# Shaping a minibinder for an RNase H domain protein

Our target is an RNase H type-1 domain-containing protein from Alkalibacterium.

Here is its sequence: MLKIYSDAAVSPKEKIAGAGLVIVGEDLYEQLSIPLSSIKDNHLAELIAFSHAVNWPIEQQRTDEWTIFHTDSQLVAEAIEKNHIKNSLYVEVFQSIMASLAHLSFYEIKWIPEKENKGADNLAKQALAKQRKSRK

And here is our starting minibinder: DENLPEIPEPEVLPALKALLRETAVEQGMNPDEVQPEIDRLAAAAFRNYLRGPAARRKTLRMLAQ

Folding the sequences together gives this model.
């Protein structure tokens, strides 16, 4: 069973973002800090962070493991449950997420409070901070 | 395509739950301890089964193994 936590951090003025992933398995603990550029929208950043979470088991060839995705974004959780997202800004990334999820045998998306997602939040902020240094 | 089983739709969700319980045992889990996860994972897979022919075939292939 895989438990994957994702979160995003955004600097709207700088148009940069970071994604954070925590991946937990029985003998596995991975932490990823992923820079995202040209992003100022919080919801778009959350969707992109979640797309990285879905792609991780695909890239690791672990698509048959039970996978529980954790997000503190109600937009992400509701859009996937309803198989629909209204805002045209998000449609392309949402459709990519759904296409990727179709590769997984068994998965669930679980909404969690922000206070329970601090590990992914910190990694997202680290990715954001690294971009600021590069831009100096 | 393969010769996939014809499963009446009301039987698909119970079959997914049974498959997940078998998978739990094979992975060394106690299926009774993970029954809430089994129920949610089966429900999610059943929603995908209802979405269209490709997802339906994928689900039936998993059940036939």
């Amino acid at each position: 069973m895989l438990k994957i936590y994702s979160d995003a951090a955004v600097s709207p003025k700088e148009k940069i973002a970071g994604a954070g992933l925590v991946i937990v398995g029985e003998d596995l603990y991975e932490q990823l800090s992923i820079p995202l550029s040209s992003i100022k929208d919080n919801h778009l950043a959350e969707l992109i962070a979640f797309s990285h979470a879905v792609n991780w088991p695909i890239e690791q060839q672990r698509t048959d493991e039970w996978t529980i995705f954790h997000t503190d974004s109600q937009l992400v959780a509701e859009a996937i449950e309803k198989n629909h997202i209204k805002n045209s800004l998000y449609v392309e990334v949402f459709q990519s997420i759904m296409a990727s999820l179709a590769h997984l045998s068994f998965y669930e998306i679980k909404w969690i409070p922000e206070k329970e997602n601090k590990g992914a939040d910190n990694l997202a902020k680290q990715a954001l901070a690294k971009q600021r240094k590069s831009r100096k | 395509d393969e010769n996939l089983p014809e499963i009446p739709e009301p039987e698909v969700l119970p079959a997914l739950k049974a498959l997940l319980r078998e998978t739990a045992v094979e992975q060394g889990m106690n299926p009774d301890e993970v029954q809430p996860e089994i129920d949610r994972l089966a429900a999610a897979a059943f929603r995908n089964y209802l979405r269209g022919p490709a997802a339906r075939r994928k689900t039936l292939r998993m059940l036939a193994q």

Every structure and outcome we discuss is a computed prediction, with nothing measured at the bench.

## 1. p.Leu20Val and p.Lys58Phe

For the variant with p.Leu20Val and p.Lys58Phe, predicted affinity is lower than for the start, which remains our working design. In binder helix 1, Leu20 rests against the target's Trp66 and Phe106, while Lys58 in helix 3 hydrogen-bonds to the target backbone at Ala102 and Leu104. The variant has no reliable placement on the target. Valine's shorter reach or phenylalanine's lack of a side-chain donor could be responsible.

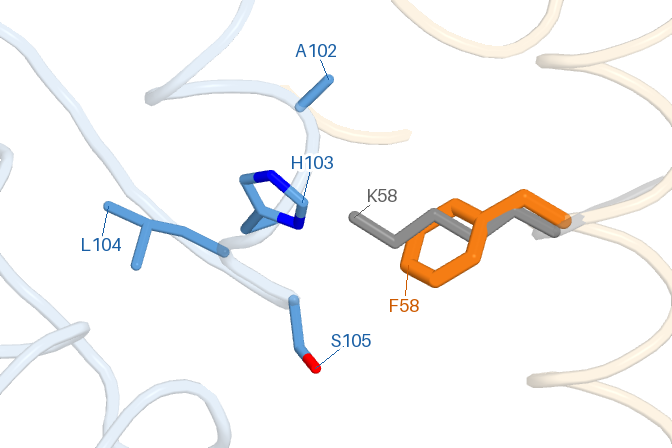
Here p.Lys58Phe is overlaid on the earlier pose beside target Ala102 through Ser105, with the old side chain gray, the new one orange and target residues blue. In every panel, a dashed line is a polar contact in that particular model; only those that persist from model to model count as bonds in the text.

## 2. p.Met62Gln

Should we make p.Met62Gln, predicted recognition of the target improves greatly. Methionine, in binder helix 3, simply lies against target Ser105 and Phe106. Glutamine keeps the Phe106 contact and hydrogen-bonds to the Ser105 backbone. The likely advantage is an amide tip that satisfies a polar backbone group, on a side chain of similar length. We carry Gln62 forward.

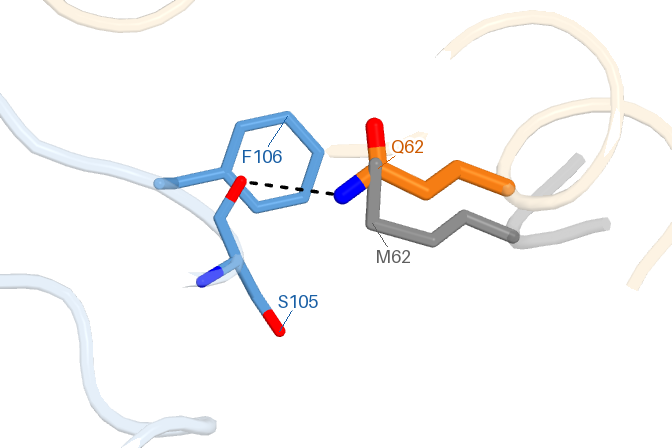
We see p.Met62Gln beside target Ser105 and Phe106.

## 3. p.Leu41Met

Where we make p.Leu41Met, modelled affinity falls steeply. Leu41, in helix 2 of the working design, sits among the target's Trp66, Ile68, Phe106, Tyr107 and Glu108. With methionine, the prediction cannot settle on a bound arrangement. Both residues are hydrophobic, so this central spot probably depends on leucine's compact, branched shape.

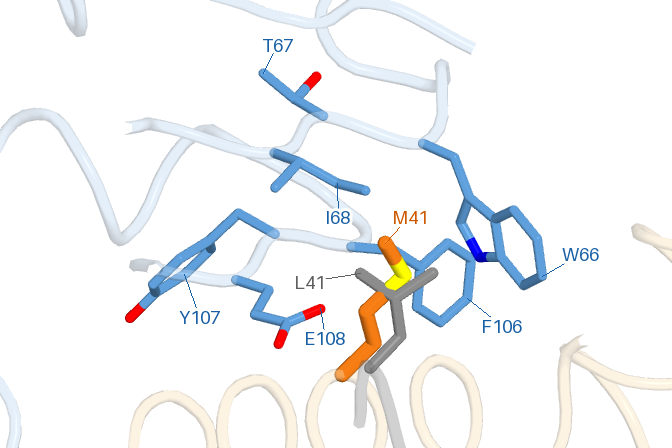
The swap p.Leu41Met appears among target Trp66, Ile68, Phe106, Tyr107 and Glu108.

## 4. p.Ala24Val

If we apply p.Ala24Val, predicted binding goes down sharply. The methyl group of Ala24, in binder helix 1, meets target Trp66, and with valine the docking becomes uncertain. There may be no room for more bulk beside that ring, and valine is also less comfortable in a helix.

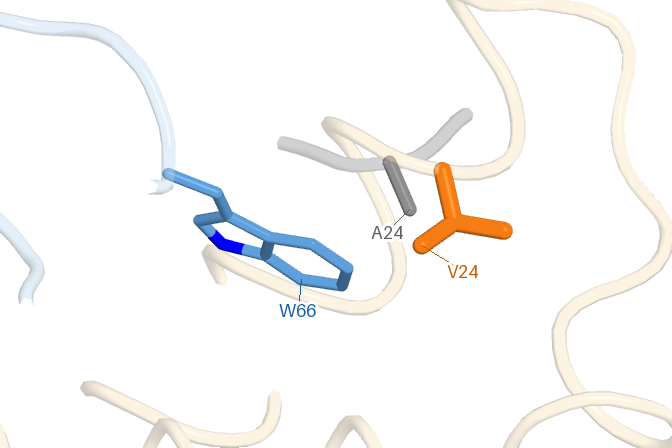
This view shows p.Ala24Val next to target Trp66.

## 5. p.Arg51Tyr

For variant p.Arg51Tyr, computed affinity is far lower than the working design's. Arg51 reaches from binder helix 2 to hydrogen-bond with the backbone of target Ile80 and Glu81, and leans on Asn83. The tyrosine variant yields no trustworthy complex. Arginine's flexible arm and multiple donors suit backbone carbonyls, a job that a stiff ring with one hydroxyl presumably cannot take over.

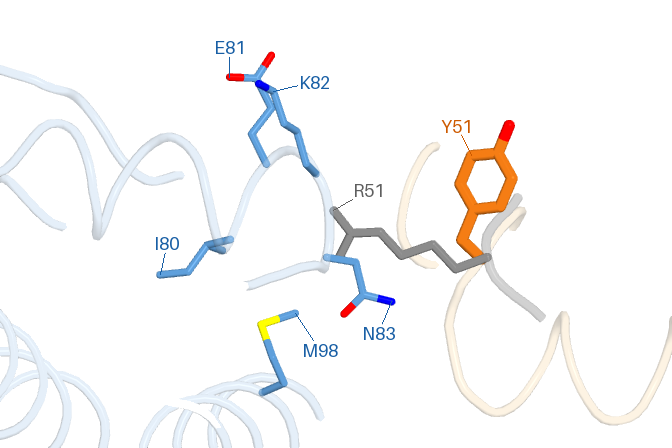
Overlaid on the earlier pose, p.Arg51Tyr lies near target Ile80 through Asn83 and Met98.

## 6. p.Thr23Met and p.Glu37Phe

Should we combine p.Thr23Met and p.Glu37Phe, modelled recognition deteriorates badly. Thr23 in binder helix 1 touches target Trp66, and Glu37 in helix 2 touches target Met1. Both swaps put larger, oilier groups where polar ones sit. The variant cannot be placed with confidence, so we have no new contacts to tell us which does the harm.

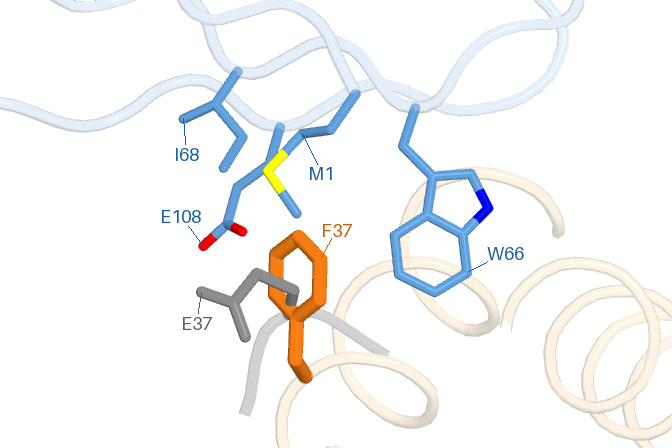
Here p.Glu37Phe is drawn with target Met1, Trp66, Ile68 and Glu108.

## 7. p.Leu19His and p.Arg40Pro

Where p.Leu19His joins p.Arg40Pro, predicted affinity drops a long way. Leu19 in binder helix 1 helps cover target Phe106, and Arg40 in helix 2 forms a salt bridge with target Glu108. No dependable binding mode remains. Histidine is a more polar neighbour for the ring, and proline tends to break helices, so either could contribute.

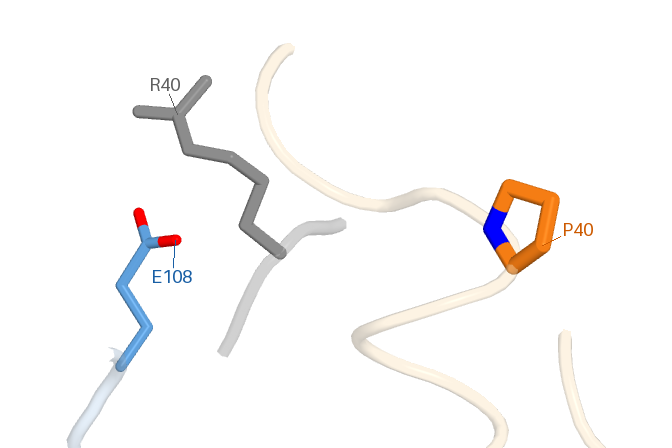
We see p.Arg40Pro superimposed on the earlier pose, beside target Glu108.

## 8. p.Leu20Lys and p.Arg40Phe

If we apply p.Leu20Lys with p.Arg40Phe, expected binding goes down heavily, and the binder's position becomes unclear. Lysine brings a charge to where binder Leu20 nestles against target Trp66 and Phe106, while phenylalanine cannot keep the salt bridge to target Glu108. Burying a charge is a plausible cost, though this pair does not isolate it.

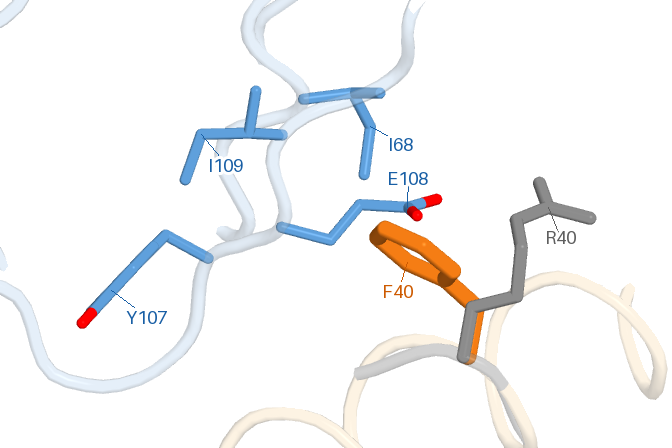
Set onto the earlier pose, p.Arg40Phe appears with target Ile68, Tyr107, Glu108 and Ile109.

## 9. p.Asn3Glu and p.Thr23Val

The variant with p.Asn3Glu and p.Thr23Val has lower predicted affinity than the working design. Binder position 3, in a loop, makes no lasting target contact either way. Val23 touches target Trp66 as threonine does, but binder Leu16 loses its contact with target Phe106. That loss may matter, as may the missing hydroxyl, but we cannot assign the result to one swap.

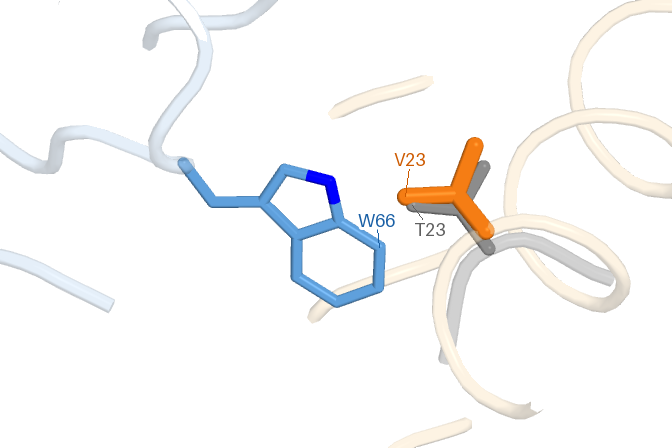
This view shows p.Thr23Val against target Trp66.

## 10. p.Arg40Gly

Should we make p.Arg40Gly, computed recognition improves. The salt bridge to target Glu108 disappears, and glycine only grazes that residue. Along binder helix 2, Glu37 gains a contact with target Ile68, while Val34 loses its contact with target Trp66.

These contacts do not fully explain the gain. Perhaps removing a long side chain lets the helix settle differently, and an exposed salt bridge is often worth little because water competes for both charges. Gly40 joins Gln62 in the working design.

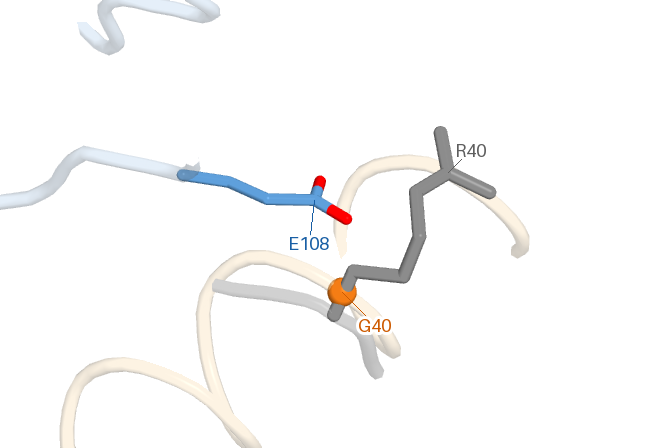
Here p.Arg40Gly is shown opposite target Glu108.

## 11. p.Leu41Trp

Where we make p.Leu41Trp, modelled affinity plunges. Binder Leu41 now lies against target Trp66, Phe106 and Tyr107, and tryptophan leaves us without a credible docked structure. Its double ring is probably too large for the space. Together with the methionine result, this suggests that the site selects for shape as well as hydrophobicity.

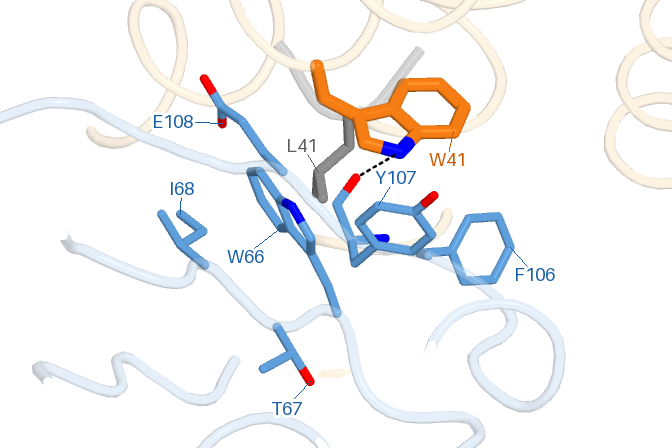
The swap p.Leu41Trp is drawn among target Trp66, Ile68, Phe106, Tyr107 and Glu108.

## 12. p.Glu37Tyr

If we apply p.Glu37Tyr, predicted binding stays about flat. Tyrosine keeps glutamate's contacts with target Met1 and Ile68, and it also touches and hydrogen-bonds to target Lys3. Binder Leu41 picks up target Ile68 too. The added contacts bring no clear benefit, perhaps because they replace a negative charge near that lysine. We keep Glu37.

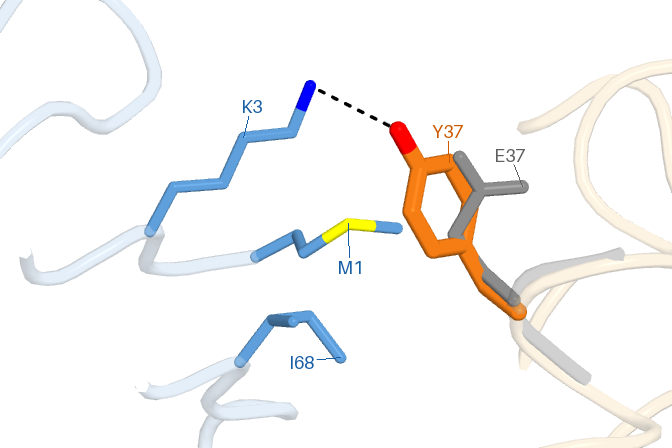
We see p.Glu37Tyr with target Met1, Lys3 and Ile68.

## 13. p.Thr23Gln and p.Gln27Arg

For the variant with p.Thr23Gln and p.Gln27Arg, predicted affinity is higher than the working design's. Both positions lie in binder helix 1. Gln23 keeps threonine's contact with target Trp66 and adds a hydrogen bond to it. Position 27, with no stable target partner as glutamine, now hydrogen-bonds to the backbone of target Asp64. Binder Val34 also returns to Trp66.

Longer polar side chains seem to reach partners around the edge of the hydrophobic patch, although we cannot divide the credit. Both swaps go forward.

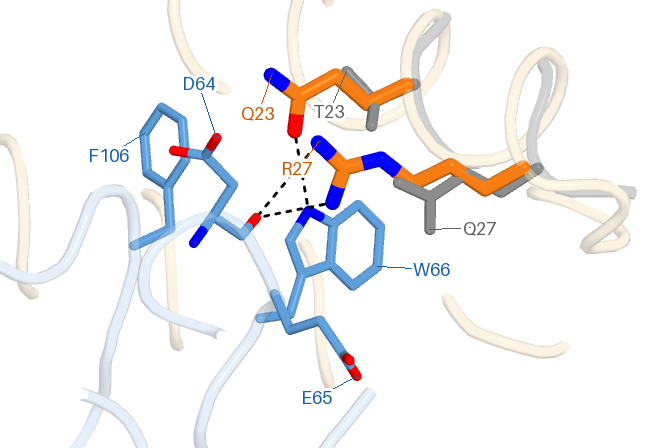
Here p.Thr23Gln and p.Gln27Arg appear with target Asp64, Glu65, Trp66 and Phe106.

## 14. p.Leu16Trp

Should we make p.Leu16Trp, modelled recognition deteriorates severely. Like leucine, this tryptophan in binder helix 1 touches target Phe106. But look at its binder neighbours: Leu19, Ala45 and Gln62 all lose that ring, even as Gln23 gains it. One oversized residue apparently pries apart a snug enclosure built from all three helices.

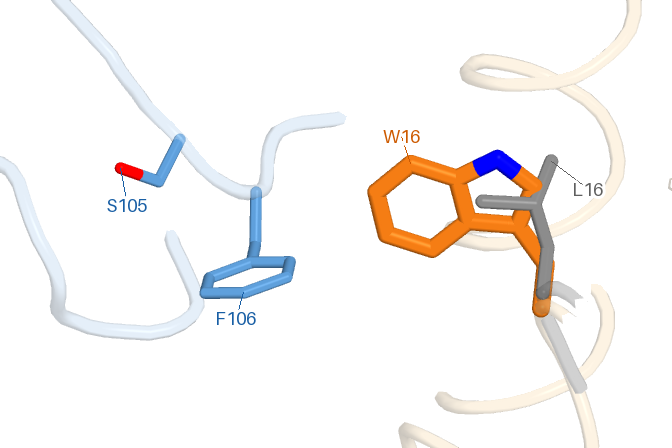
This view shows p.Leu16Trp beside target Ser105 and Phe106.

## 15. p.Gln62Val

Where we make p.Gln62Val, computed affinity slips. Valine still meets target Phe106, but its short hydrocarbon side chain cannot make glutamine's hydrogen bond to the backbone of target Ser105. As with methionine, packing alone seems to leave something missing.

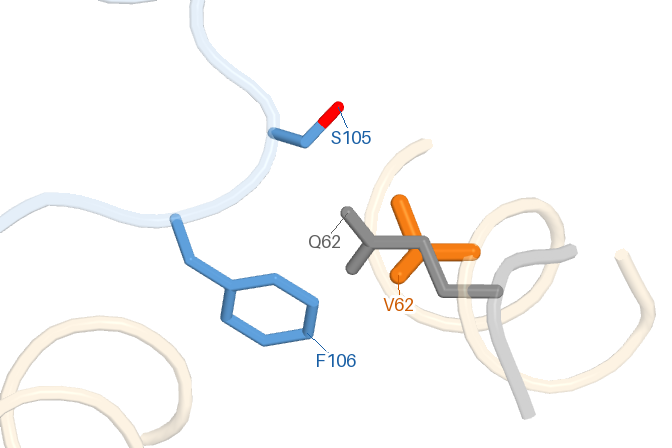
The swap p.Gln62Val is shown with target Ser105 and Phe106.

## 16. p.Ile38Tyr and p.Ala44His

If we apply p.Ile38Tyr and p.Ala44His, predicted binding goes down steeply. In binder helix 2, Ile38 presses on target Trp66 and Ala44 sits against target Glu108. With rings at both positions, no convincing complex emerges. Crowding is a reasonable guess, at either site or both.

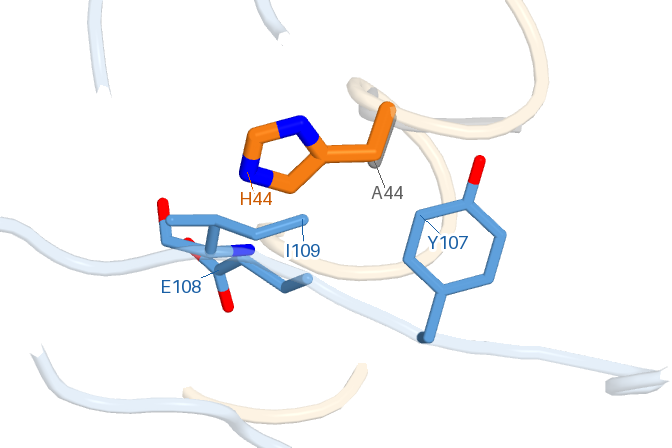
Overlaid on the earlier pose, p.Ala44His sits by target Tyr107, Glu108 and Ile109.

## 17. p.Ile38Leu

Variant p.Ile38Leu has lower modelled affinity than the working design. Leucine still touches target Trp66, but binder Gln23 loses its hydrogen bond to that residue and binder Val34 loses contact with it. In exchange, binder Arg27 meets Trp66 and binder Glu37 forms a salt bridge with target Lys3. Merely moving a branch point appears to rearrange the fit around the ring, at a net cost.

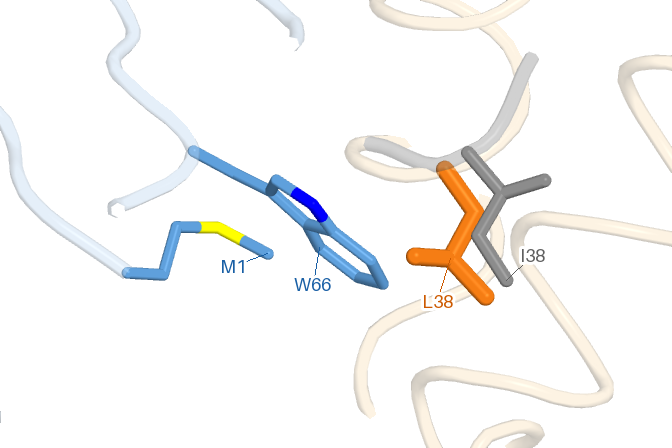
We see p.Ile38Leu near target Met1 and Trp66.

## 18. p.Gln62Arg

Should we make p.Gln62Arg, predicted recognition deteriorates. Arginine touches target Ser105 and Phe106 and hydrogen-bonds to Ser105, though glutamine's bond to the backbone there is no longer seen. Nearby, binder Lys58 loses its bond to the backbone of target Leu104. We can infer that the length and placement of the polar group matter here.

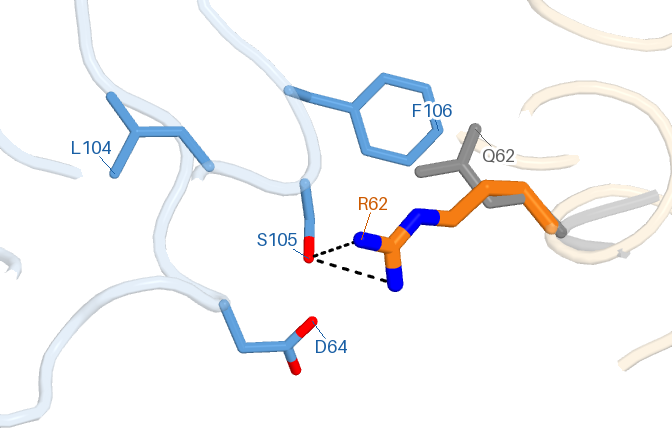
Here p.Gln62Arg is drawn with target Asp64, Leu104, Ser105 and Phe106.

## 19. p.Met29Tyr

Where we make p.Met29Tyr, expected affinity is roughly preserved. Met29, in the loop between binder helices 1 and 2, rests on target Trp66. Tyrosine keeps that contact and also reaches target Met1 and Glu26, hydrogen-bonding to Glu26 and to the Met1 backbone. These bonds may only repay the cost of displacing water. We keep Met29.

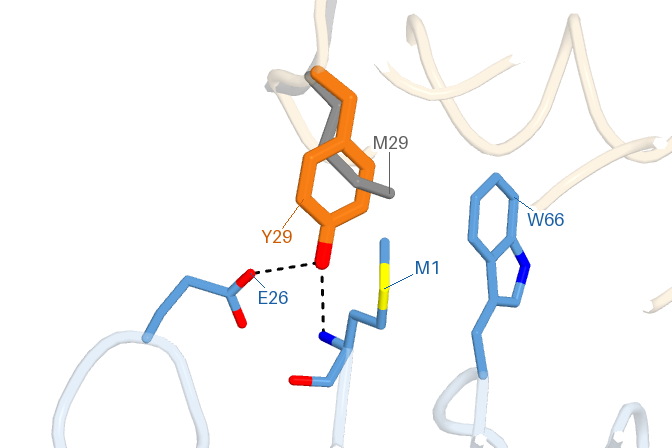
This view shows p.Met29Tyr with target Met1, Glu26 and Trp66.

## What this target wants from a binder

Our best design overall carries p.Thr23Gln, p.Gln27Arg, p.Arg40Gly and p.Met62Gln. Its interface is modelled with confidence, and its predicted binding is far better than the start's.

Here is its sequence: DENLPEIPEPEVLPALKALLREQAVERGMNPDEVQPEIDGLAAAAFRNYLRGPAARRKTLRQLAQ

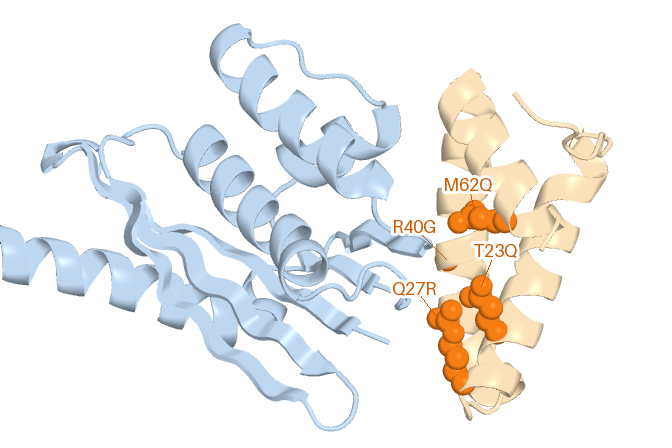
The whole final complex shows the target in pale blue and the binder in pale orange, with side chains that differ from the start as orange spheres.

The predictions favor a close hydrophobic fit around two target rings. Trp66 is surrounded by the binder's Ala24, Met29, Val34 and Ile38, and Phe106 by its Leu16, Leu19 and Ala45, with Leu20 and Leu41 spanning both. Single swaps support leucine at 16 and 41, alanine at 24 and isoleucine at 38.

Around that core, they favor polar side chains that reach the target's backbone: binder Gln62 to Ser105, Arg51 to Ile80 and Glu81, Lys58 to Ala102 and Leu104, and Arg27 to Asp64. Binder Gln23 and Asn48 add hydrogen bonds to target Trp66 and Tyr107, respectively. The case is clearest for Gln62 and Arg51, since positions 23, 27 and 58 change only in pairs and Asn48 is untested. Binder position 40 does better with glycine than with arginine, while 29 and 37 accept tyrosine without clear gain.

The predictions steer us away from extra bulk or altered branching in the core, and from giving up the backbone hydrogen bonds. More tentatively, they argue against a buried charge or a proline within a helix. An added contact does not reliably help, so the approach they favor is to preserve the fit around target Trp66 and Phe106 and place hydrogen bonds along its rim.